Client: How can a minibinder cover the oily side chains on a helical face of flavin-dependent thymidylate synthase from Thermoprotei while accommodating the charges around them?

The target is: MVHLKVKLVAWTSGGLEDPRRLIVLAIKTSAGKIRLKGAEHYIRDYKEEDMERLMVEAYKYPMVLEHVSFTFLIEGISRVTSHQLVRHRLASYTQESQRYSSVDKSFVVPPSVVEKGFEEKYRKFLESAFELYEEMVRAGIPQEDARYIIPQAVETRILMSVNLRELLHIACLRLSPHAQWEIRELVSLMLKEAQSIIPEIPLLLREMCRTEK

The starting binder is: RRDDDDDDDLDAFEAFERELRNEDDPARTRRLYRAQIRRARRALARADPGSRKGRLRRYALEYLKEAYEEYLETGSIDFLMILLAGFLLEYRD

Modelled complex:
Amino acid sequence: MVHLKVKLVAWTSGGLEDPRRLIVLAIKTSAGKIRLKGAEHYIRDYKEEDMERLMVEAYKYPMVLEHVSFTFLIEGISRVTSHQLVRHRLASYTQESQRYSSVDKSFVVPPSVVEKGFEEKYRKFLESAFELYEEMVRAGIPQEDARYIIPQAVETRILMSVNLRELLHIACLRLSPHAQWEIRELVSLMLKEAQSIIPEIPLLLREMCRTEK
Amino acid sequence: RRDDDDDDDLDAFEAFERELRNEDDPARTRRLYRAQIRRARRALARADPGSRKGRLRRYALEYLKEAYEEYLETGSIDFLMILLAGFLLEYRD
């Protein structure tokens, strides 16, 4: 089991309380409807069933989804996965410092390693790599050099901010069965957290993945 | 209570996903789909028809049926549609 944790720490809510209303407002602004019924109607008086229908159709106007953003604290992903994640350049990232001596010896063990009976050997080897790292630092080797021995399996932390459009785009790419298991699990957890705020995310995702490619 | 039944259904859905990934026998795969569709239909029946929960569960059932039809036509399992159905079934008011 991966010790991956995802916490939704902030999202677009401001004076609207329900960020879906911002998406509705953006759609109606684009369509020229504000002068007909006023912004107050779409901010406060728009019916839930109508909002739900409009949210499902928002994939037709994907730029409106950019008005809602989420910030996630991500813990317990490998350096392999963090390198893949940060390639999504339309999001913002702050990653934990590479000063390894301040981080616990925590690493990701892939399920296939466990299933094929290599877990004990895998853990033992990684522990020896950390011991060598510590030995080199004690011998005076600068941390920026000693870190070359740190395995890709080491866990890291990332604070990530991303808008809804980009989150759904990432999901279309990373939920594929061809994507690596760890980033697929990470993105699944991010979607579950975001769904607590935007219940229609699974409906949007289905349509956006089909229409984007 | 309905909440207890919902928790049981979520556990069953997780088992369904796991079993699909490991199943090679077409007859067993069809049985897994049909059982999960029945559970989703019962979950829909427990929700108020006009509620958000009810509407999302209707989508979940639709997605499962679509994935099953795709499997029957192509032999391929649409794991994305199944994942999305699970998200819809997890929704709580």

Consultant: It begins with helix 4 against target L175, P202 and L205, and helix 3 reaching target E48, E52, L203 and R206. All structures and binding effects here are predictions, not measurements. Each design is compared with the template, the best so far.

Client: What does E66D+L80A do?

Consultant: Predicted affinity is lower. D66 keeps the salt bridge to target R206, but alanine at 80 loses target C209 and only grazes L175, probably leaving that hydrophobic patch underfilled.

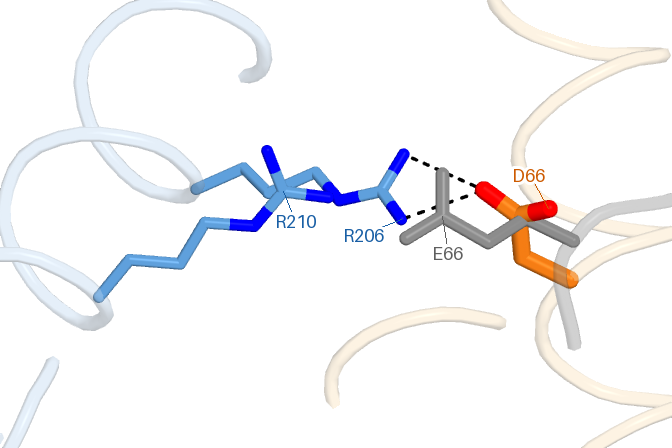
E66D beside target R206 and R210, with the old side chain gray, the new orange and target residues blue. The close-ups each come from a single predicted structure, whose polar contacts are dashed; the description keeps to bonds found in a majority of the models.

Client: And R55G+L56Q+E66P?

Consultant: It is expected to be a much weaker binder, with no reliable placement. Both residues that form salt bridges to target E52 and R206 are gone, and glycine and proline may destabilize helix 3.

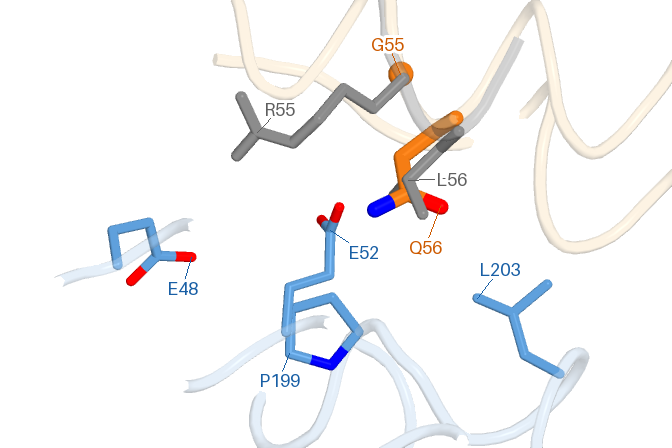
L56Q and R55G, laid onto the template's pose, near target E48, E52, P199 and L203.

Client: What about R55I+L56I+Y63M+E90I?

Consultant: The predicted effect is negative. I56 gains contact with target P199, and M63 still meets L203 and R206. However, I55 and I90 touch target E52 and K192 without the former salt bridges, a plausible cost.

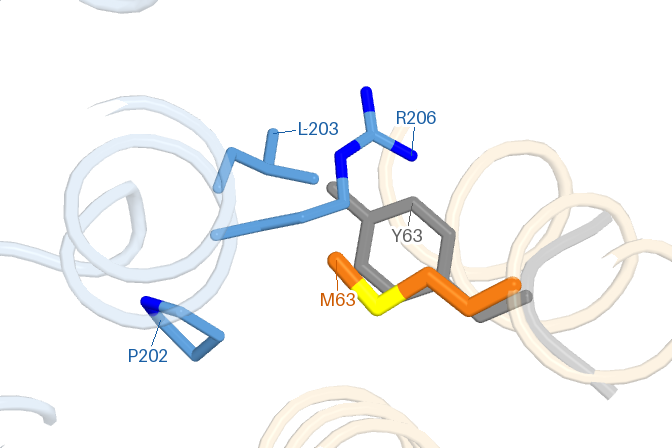
Y63M with target P202, L203 and R206.

Client: How does Y59R+L80Y fare?

Consultant: It is a far poorer predicted binder, and its pose is uncertain. Arginine puts charge where Y59 covers target L203, while tyrosine may be too bulky beside target L175 and C209.

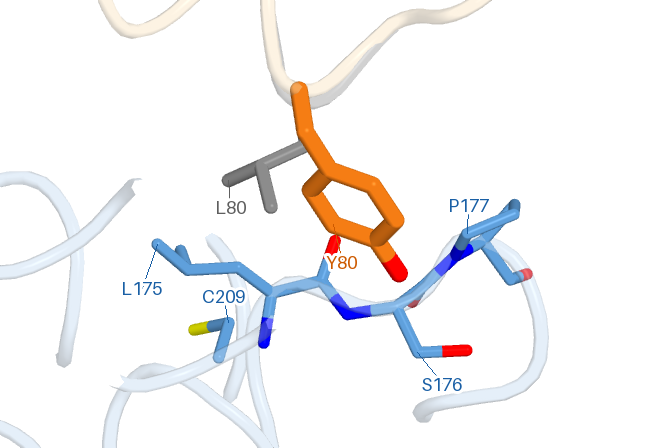
L80Y, laid onto the template's pose, near target L175, S176, P177 and C209.

Client: And R55S+M81F+Y91F?

Consultant: Predicted affinity is much lower, and the binder sits differently. S55 lets go of target E52, F81 moves from target R206 to K192, and loop residue 91 leaves target P199 for P177 and H178. No single change can be blamed.

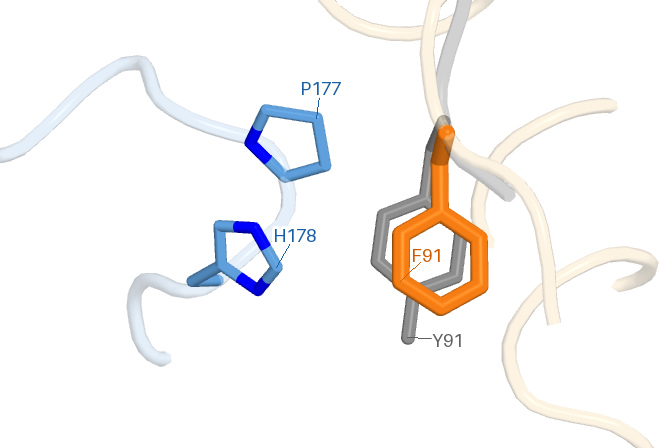
Y91F, with the old binder laid onto the new pose, near target P177 and H178.

Client: What of L56I+Y63F+L88Y?

Consultant: The predicted effect is strongly negative, with no dependable pose. L88 in the template rests on target P202 and L203, where tyrosine might not fit, although losing the Y63 hydroxyl could also matter.

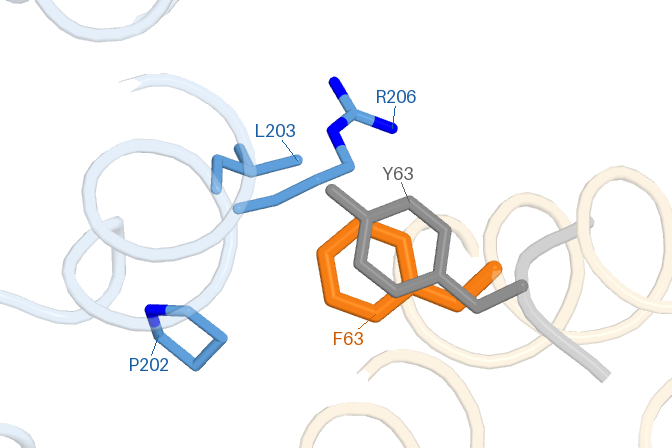
Y63F with target P202, L203 and R206.

Client: What does R52K+L56F do?

Consultant: It is expected to be a much stronger binder and becomes the template. In helix 3, K52 keeps the salt bridge to target E48 and adds E52 and E200. F56 lies against target P199, E200 and L203, which leucine hardly reaches. Better charge pairing and fuller packing may both contribute.

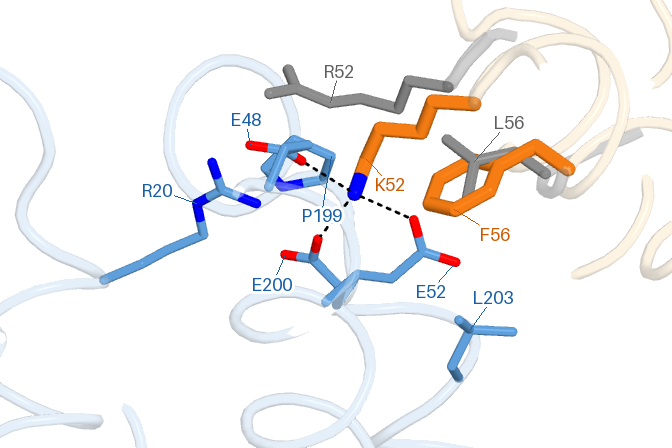
R52K and L56F among target R20, E48, E52, P199, E200 and L203.

Client: And G50E+Y59W+L80M?

Consultant: Predicted affinity is about the same, so the template stays. W59 still covers target L203, M80 adds target L205, and loop residue E50 finds no lasting partner. K52 loses target E52 and P199, perhaps offsetting any gain.

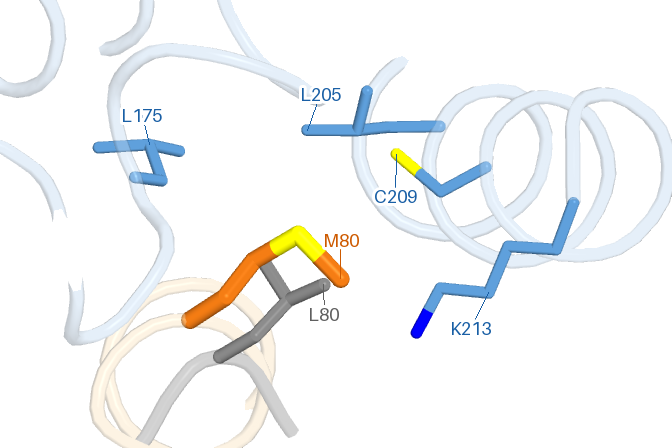
L80M with target L175, L205, C209 and K213.

Client: What about L10D+L83F?

Consultant: It is a much poorer predicted binder. F83 extends from target L175 to S188 and L191, while K52 loses its bridge to target E52. Position 10 has no steady target contact, so aspartate might instead disturb the binder's fold at helix 1.

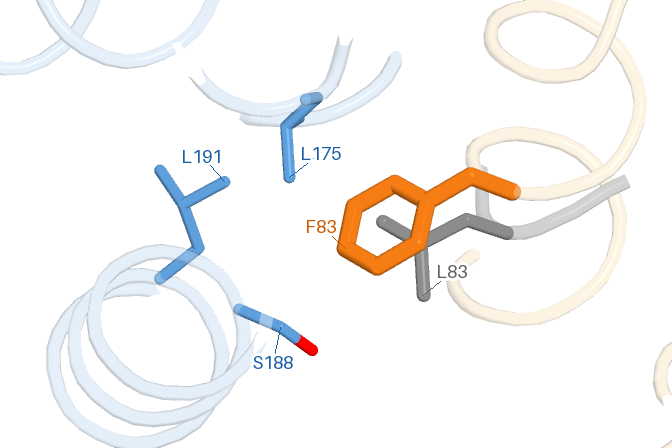
L83F with target L175, S188 and L191.

Client: How does E66D+L80I+L83F+F87M fare?

Consultant: Predicted affinity is higher, making this the template. D66 holds target R206, and I80 keeps L175 but loses C209. F83 spans target L175, S188 and K192, while flexible M87 reaches I201 and makes a backbone hydrogen bond to target Q195. The helix 4 changes may fit together. E66D and L83F both appear in earlier losing designs, so context matters.

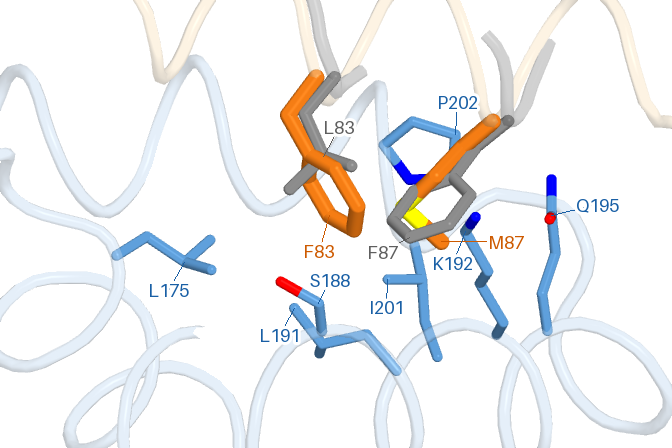
F87M and L83F among target L175, S188, L191, K192, Q195, I201 and P202.

Client: And G50R+F56Y+F83M+M87A?

Consultant: Expect a much weaker binder. Y56 adds a hydrogen bond to the target P199 backbone, and R50 has no stable contact. M83 gives up target S188 and K192, and A87 gives up L191 and I201, so lost packing probably outweighs the new bond.

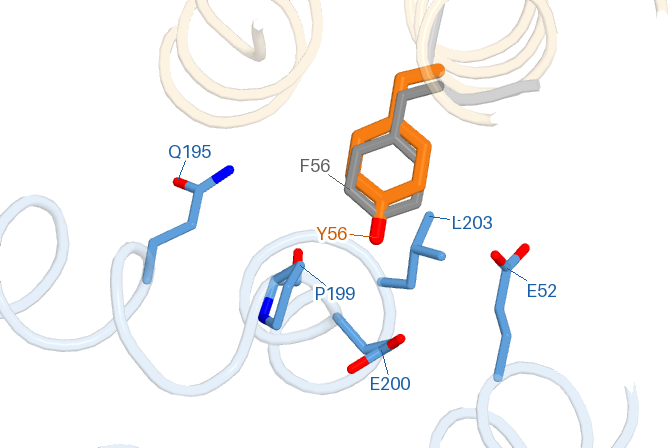
F56Y with target E52, Q195, P199, E200 and L203.

Client: What of K53Q+I77V+L84A?

Consultant: The predicted effect is positive, and this becomes the template. Positions 53 and 77 make no steady target contact. A84 keeps target P202 but releases L205 and R206, while I80 gains target C172, L205 and C209. The smaller side chain may let helix 4 settle closer, though its effect is not isolated.

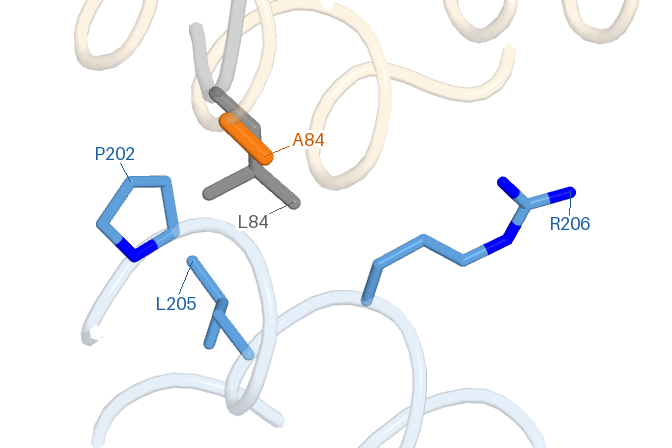
L84A with target P202, L205 and R206.

Client: What does K52R+Y63E+D66E+M87L do?

Consultant: Predicted affinity is far lower. E63 adds a salt bridge to target R206, and E66 adds one to R210. These apparently cannot compensate as R52 loses target E200 and L87 loses target L191 and I201.

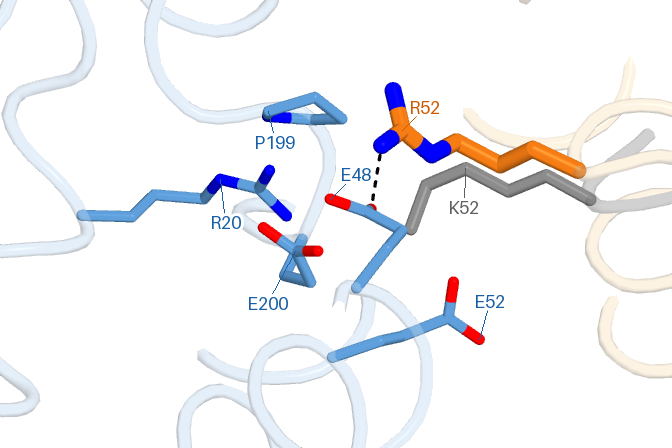
K52R among target R20, E48, E52, P199 and E200.

Client: And Y63L+I80V?

Consultant: It is a poorer predicted binder. L63 still touches target R206, but without a flat ring to lay against it, and the shorter V80 no longer reaches target C172. Either loss could be responsible.

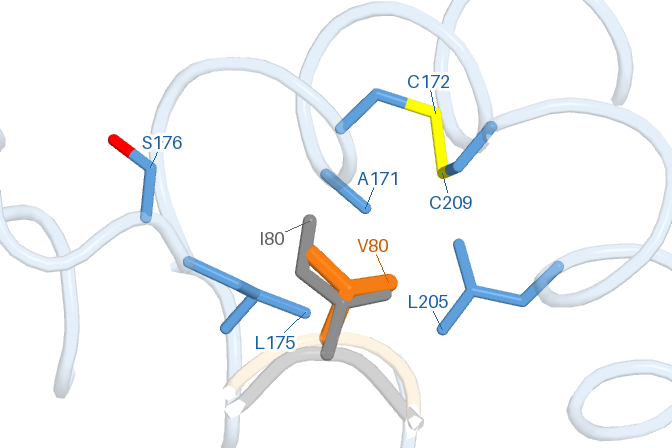
I80V with target A171, C172, L175, S176, L205 and C209.

Client: What about R21M+Y63K?

Consultant: The predicted effect is strongly negative. M21 in helix 1 removes a like charge beside target R184, but K63 shifts from target R206 to L203, perhaps repelled. Binder D78 replaces D66 as the partner of target R206, and I80 loses target L175.

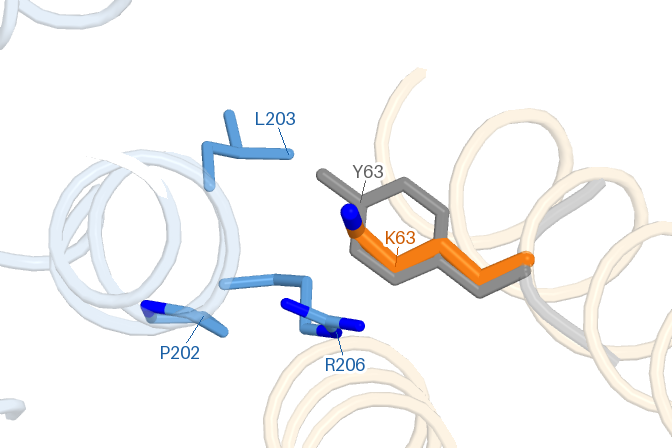
Y63K with target P202, L203 and R206.

Client: How does K52E+R55Q+A84V fare?

Consultant: It is expected to be a much weaker binder, in a different pose. Positions 52 and 55 lose their target contacts, plausibly because neither now complements the target's glutamates. V84 moves from target P202 to L175 and R184.

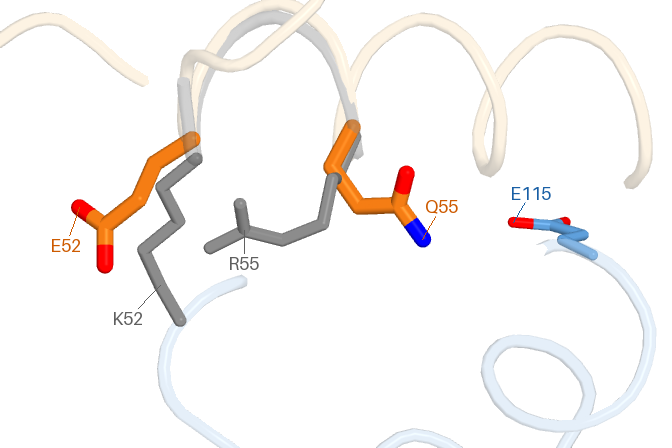
K52E and R55Q, with the old binder laid onto the new pose, near target E115.

Client: Which design is best overall?

Consultant: The one combining R52K+L56F, E66D+L80I+L83F+F87M and K53Q+I77V+L84A. Its predicted affinity is far higher than at the start, and its interface is modelled confidently.

Its sequence is: RRDDDDDDDLDAFEAFERELRNEDDPARTRRLYRAQIRRARRALARADPGSKQGRFRRYALEYLKDAYEEYLETGSVDFIMIFAAGMLLEYRD

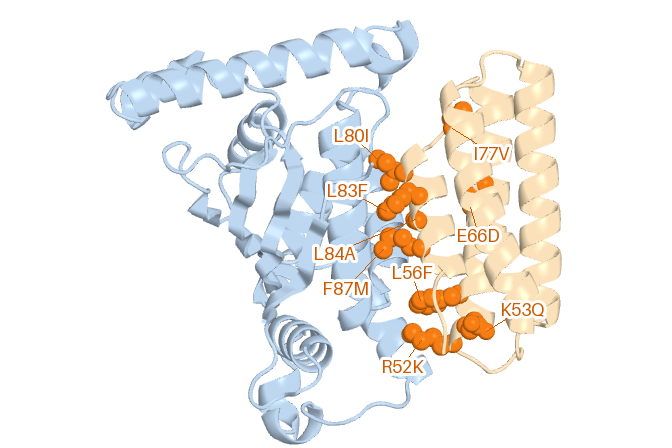
The whole final complex, with the target pale blue, the binder pale orange and side chains that differ from the start as orange spheres.

Client: So what does this target want?

Consultant: The predictions favor a fitted hydrophobic center with matching charges around it, though changes come in groups, so individual preferences are inferred. On binder helix 4, that means medium-sized I80 against target C172, L175, L205 and C209, aromatic F83 and flexible M87 near target L191, and small A84 with L88 over target P202. On helix 3, aromatic F56 and Y59 cover target L203, and Y63 lies against target R206.

At the edges, the predictions favor positive K52 and R55 facing the target's glutamates, with acidic D66 and E90 opposite target R206 and K192. They argue against removing the positive charges at 52 and 55, replacing Y63, shrinking 80 or 87, putting tyrosine at 80 or 88, and placing glycine or proline within helix 3.